Side-chain changes in a minibinder against a DUF2284 protein

The target is a DUF2284 domain-containing protein from Bacillota, possibly a single domain of it.

Target sequence: MNDPEALVQTILREGAQNARVVNVCDLVFDSMFRSLCVANSCGRYGKCYTCPPDVGDIDTLMDEARGYDRGVLYQTIWPLEDSFDIEGMQVAGSQHSALSQRIHGYLDKNMLHLSGGGCRLCEVCAKQENKPCRFPGQAIASMSAYGLNVYEAAKLAGLKYVNGANTVTYFGIVFMRDHPNA

The site spans helices, strands and loops, mixing exposed hydrophobic side chains with acidic ones. The binder is a helical protein of 91 residues.

Starting design: QDFDFDFEEFLKDEDFQKLLKAIEYIMKEGEEESGKGYSEDELEEIINVVLVFIFKNGIFDFEFLENFVFRAVRDYRSPDFFSKFKRRLRR

All structures are predicted, and every binding outcome comes from scoring them rather than from measurement. Each mutant is built on and compared with the incumbent, the best design so far. Residues belong to the binder unless assigned to the target.

E66M, in helix 3, is predicted to be deleterious. Glu66 hydrogen-bonds to target Tyr161, whereas methionine only rests against that ring and target Tyr151. Glu29 and Glu32 also lose hydrogen bonds, suggesting that added nonpolar contact does not compensate for the disturbed polar network.

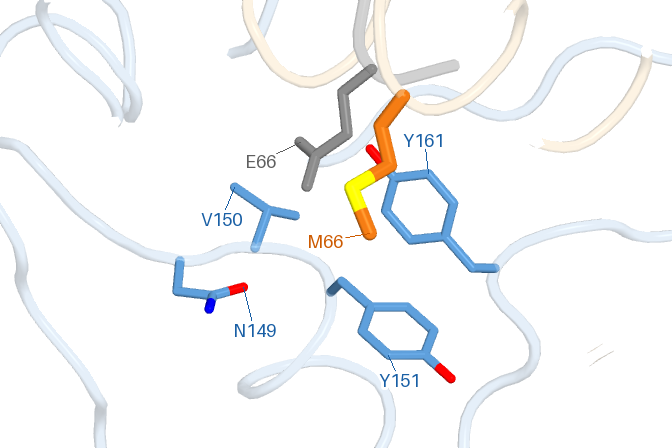
E66M near target Tyr151 and Tyr161, with the old side chain gray, the new one orange and target residues blue. Throughout, dashed lines are the polar contacts of just the one model drawn; the text goes by what most predictions agree on, which may be fewer bonds.

N67Q, one position along, is neutral by the score. The longer amide keeps the hydrogen bond to the backbone of target Thr169 and adds one to that of target Tyr161. Glu33 loses its bond to target Val162, which may offset the gain.

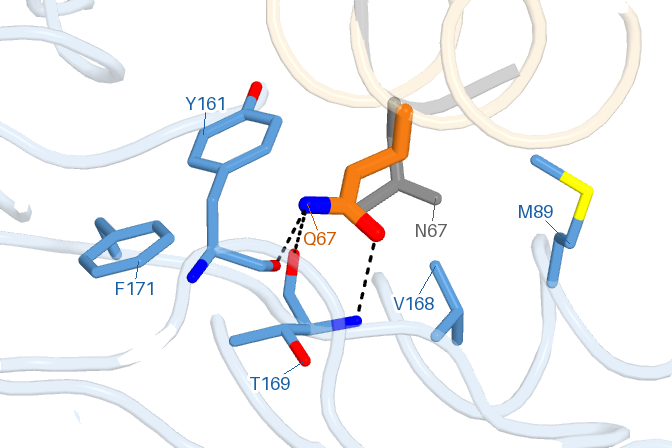
N67Q with target Tyr161, Val168 and Thr169.

With E29I, in helix 1, predicted affinity is lower. Isoleucine still touches target Tyr151 and removes a negative charge near target Glu152, but cannot hydrogen-bond to target Asn149. Glu32 also loses contact with target Tyr151. This spot probably suits a polar side chain.

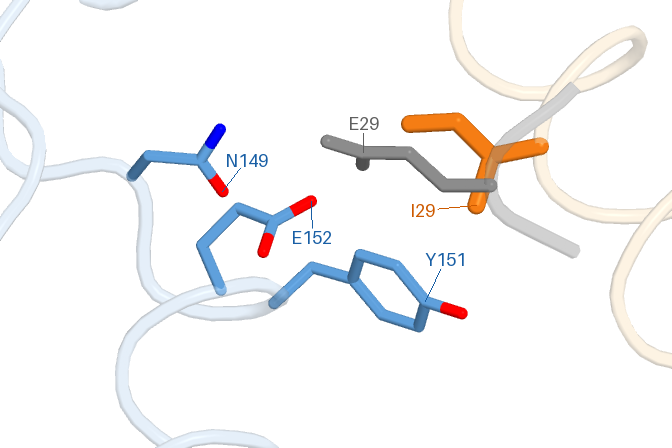
E29I with target Asn149, Tyr151 and Glu152.

E33D and F62L together leave predicted affinity about the same. The shorter Asp33 touches target Tyr151 but no longer reaches the backbone of target Tyr161 and Val162. Leu62, in helix 3, trades target Phe33 for target Leu36, remaining on hydrophobic surface. The separate effects are unresolved.

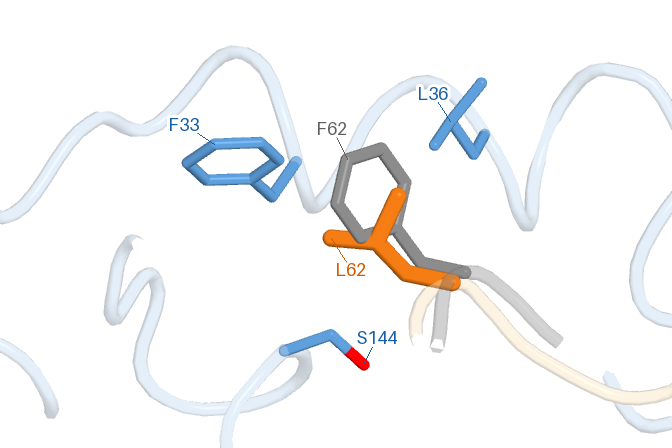
F62L with target Phe33, Leu36 and Ser144.

F70S, in helix 3, underperforms in silico by a large margin. Phe70 lies against target Tyr151, Tyr161 and Val162, and with serine the complex can no longer be modelled reliably. A small polar residue presumably leaves this hydrophobic patch uncovered.

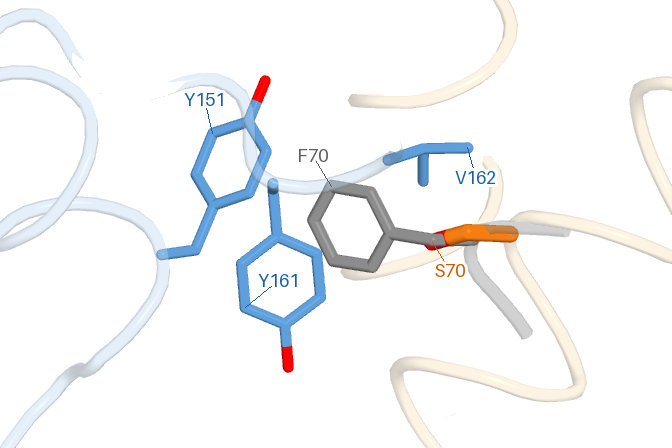
F70S with target Tyr151, Tyr161 and Val162.

R87G, in helix 4, is predicted to be neutral. Neither arginine nor glycine makes a persistent contact with the target, so the interface has little to lose.

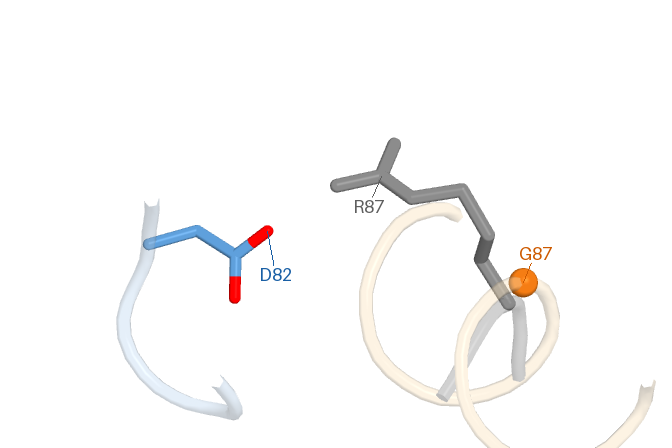
R87G with target Asp82.

N67S is predicted to be beneficial and replaces the starting design as the incumbent. Serine only grazes target Tyr161, Val168 and Thr169, which asparagine engages directly. Elsewhere, Glu33 reaches target Lys160 and Arg88 bonds to the backbone of target Phe84, while contacts with target Val162 are lost. Since glutamine's extra bond brings no gain, a small residue may simply let helix 3 settle better.

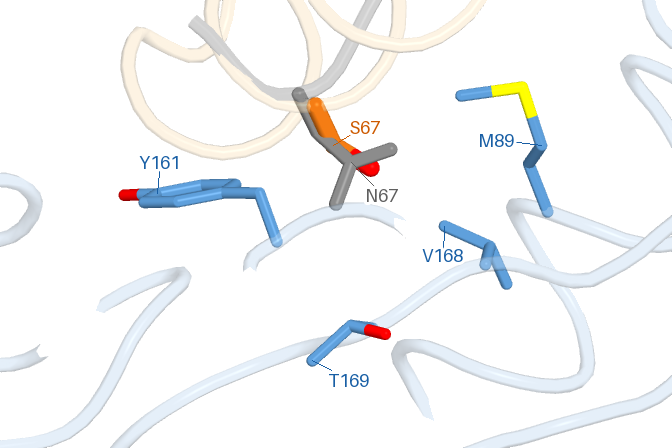
N67S with target Tyr161, Val168 and Thr169.

R74H, further along helix 3, outperforms the incumbent in silico and is carried forward. Histidine keeps arginine's contact with target Val162 but gives up the hydrogen bond to the backbone of target Gly164. Phe68 gains contact with target Met89, and Arg71 with target Ser83, although Glu29 and Glu66 lose hydrogen bonds. A ring may fit beside the valine better than a long, flexible cation.

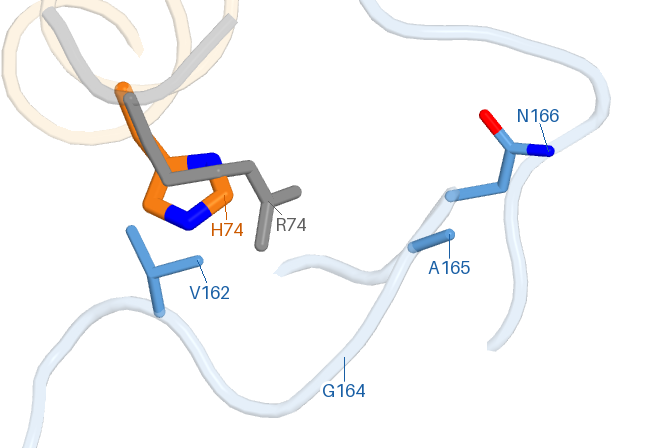
R74H with target Val162, Gly164 and Ala165.

For H74W, predicted affinity is essentially unchanged, and histidine stays. Tryptophan meets the same target Val162, and Glu66 regains its bond to target Tyr161, while Phe60 loses a backbone bond to target Cys42. The larger ring appears to fit without adding anything.

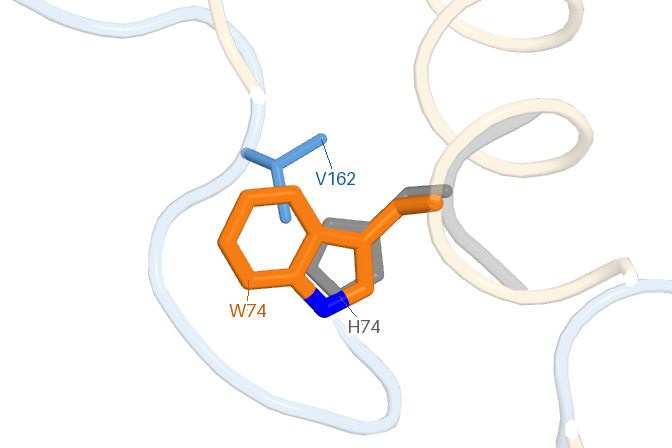
H74W with target Val162.

The mutant combining E29Q and F70M is superior by the score and becomes the incumbent. Gln29 stays against target Tyr151 and adds a hydrogen bond to it through its own backbone, remaining polar while shedding the charge near target Glu152. Met70 covers target Tyr151 and Tyr161 and recovers target Val162, which Phe70 had ceased to touch. Glu63 and Glu66 gain bonds to target Gly117 and Tyr161, respectively. Charge relief and flexible hydrophobic packing are both plausible causes, but neither change is tested alone.

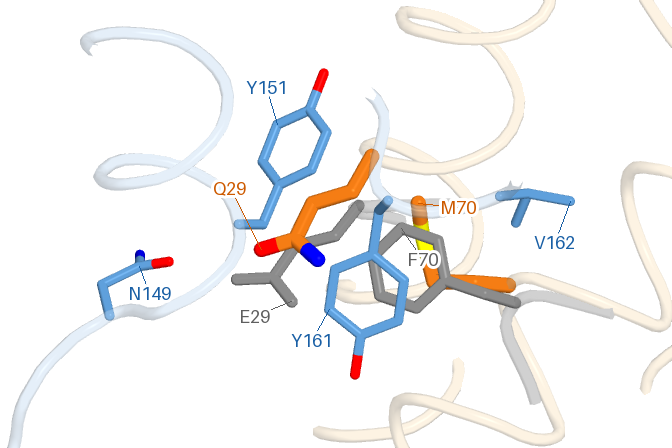
E29Q and F70M with target Asn149, Tyr151, Tyr161 and Val162.

F85L, in helix 4, makes no appreciable difference to the score. Leucine lies against target Phe84 as phenylalanine does, so an aromatic ring seems unnecessary here. Arg91 loses its salt bridge to target Glu87.

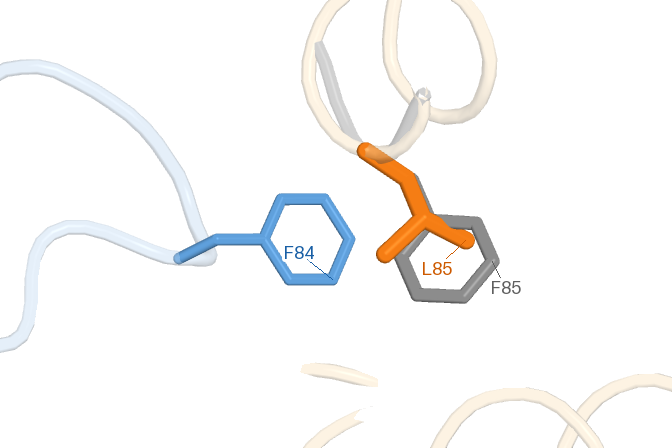
F85L with target Phe84.

R91K, at the C-terminus, is predicted to be neutral. Lysine keeps the charge but forms no lasting contact in place of the salt bridge to target Glu87. That terminal ion pair probably contributes little.

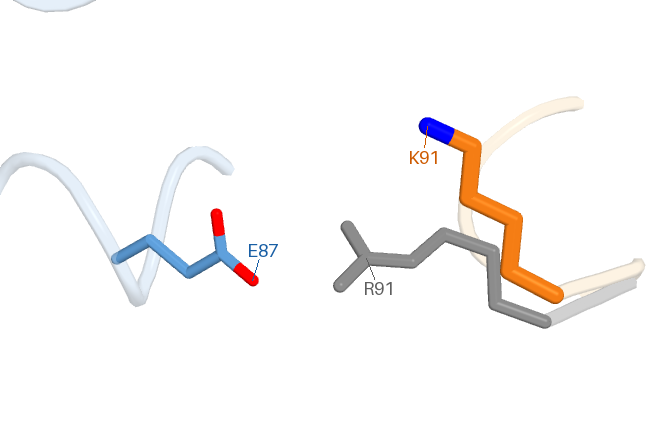
R91K with target Glu87.

I59M with K84N performs on a par with the incumbent in silico. In the loop before helix 3, Met59 touches target Ser41 instead of target Ile86. Asn84, in helix 4, keeps lysine's contacts with target Asp82 and Phe84. The lysine forms no salt bridge there, which may explain why its charge seems dispensable.

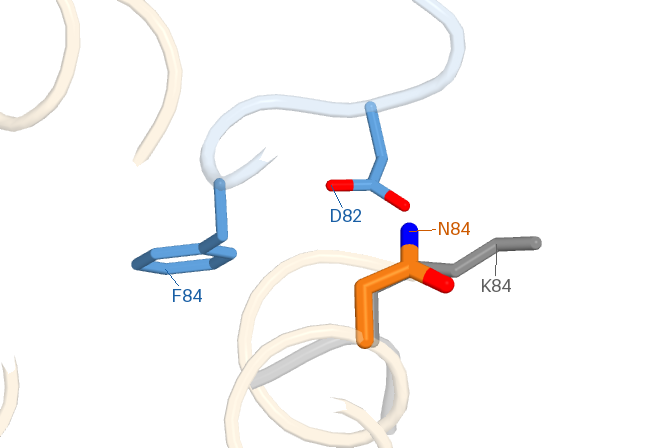
K84N with target Asp82 and Phe84.

Pairing I26F with F62M leaves predicted affinity about level. Phe26, in helix 1, reaches target Phe33, which isoleucine does not steadily touch, and Met62 preserves contact with target Phe33 and Leu36. Gln29 and Glu66 lose hydrogen bonds, possibly cancelling any benefit of the new ring.

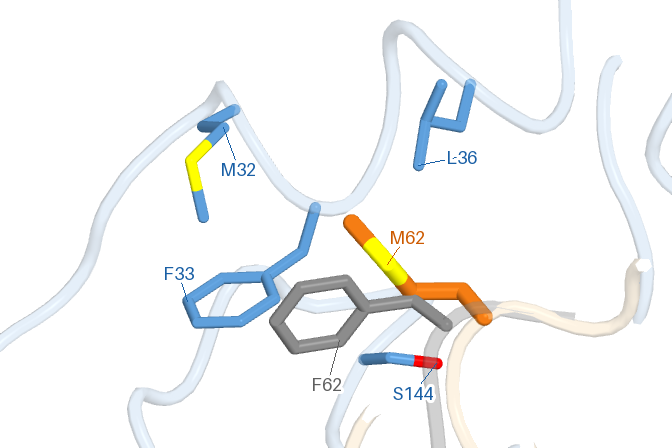
F62M with target Met32, Phe33 and Leu36.

E66K is inferior by the score. Lysine still touches and hydrogen-bonds to target Tyr161, so its own contacts do not explain the drop. Glu63 loses contacts with target Gly117 and Ser144, hinting that the charge reversal unsettles neighboring interactions.

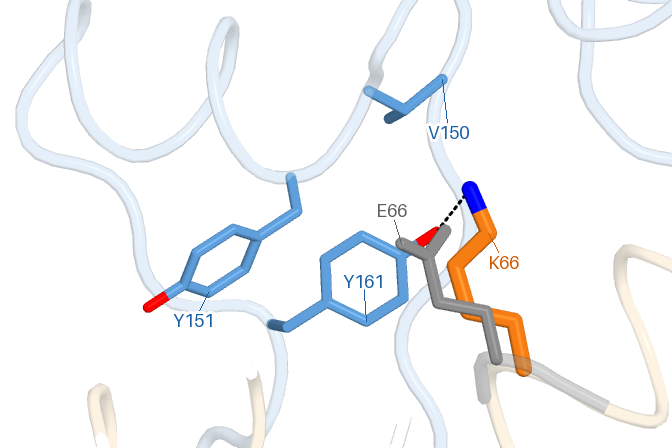
E66K with target Tyr151 and Tyr161.

The best design carries E29Q, N67S, F70M and R74H. It is far superior to the starting design by the score, and its interface is predicted with confidence.

Final design: QDFDFDFEEFLKDEDFQKLLKAIEYIMKQGEEESGKGYSEDELEEIINVVLVFIFKNGIFDFEFLESFVMRAVHDYRSPDFFSKFKRRLRR

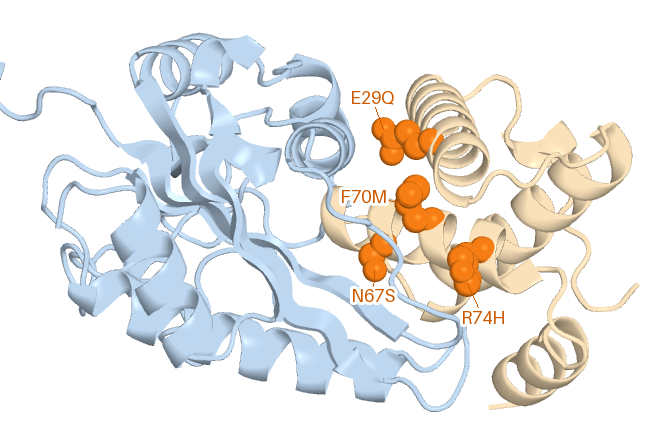
The final complex, with the target pale blue, the binder pale orange and side chains differing from the start as orange spheres.

The predictions favor a sizeable hydrophobic residue at binder position 70, methionine or phenylalanine, covering target Tyr151, Tyr161 and Val162. Around it they favor glutamate at 66, a small serine at 67, a ring at 74 and a polar residue at 29, with glutamine in the best design.

Elsewhere in the model, Val49, Phe53, Phe68, Phe81 and Phe85 surround target Phe84, and Tyr25 and Phe62 meet target Phe33. Positions 62 and 85 appear to accept other hydrophobic residues. Glu63 bonds to the target backbone around Ser144, and Arg88 pairs with target Glu81, Asp82, Asp85 and Glu87, though neither is varied. Positions 87 and 91 seem to matter little. The changes the predictions disfavor are isoleucine at 29, methionine or lysine at 66 and, most strongly, serine at 70.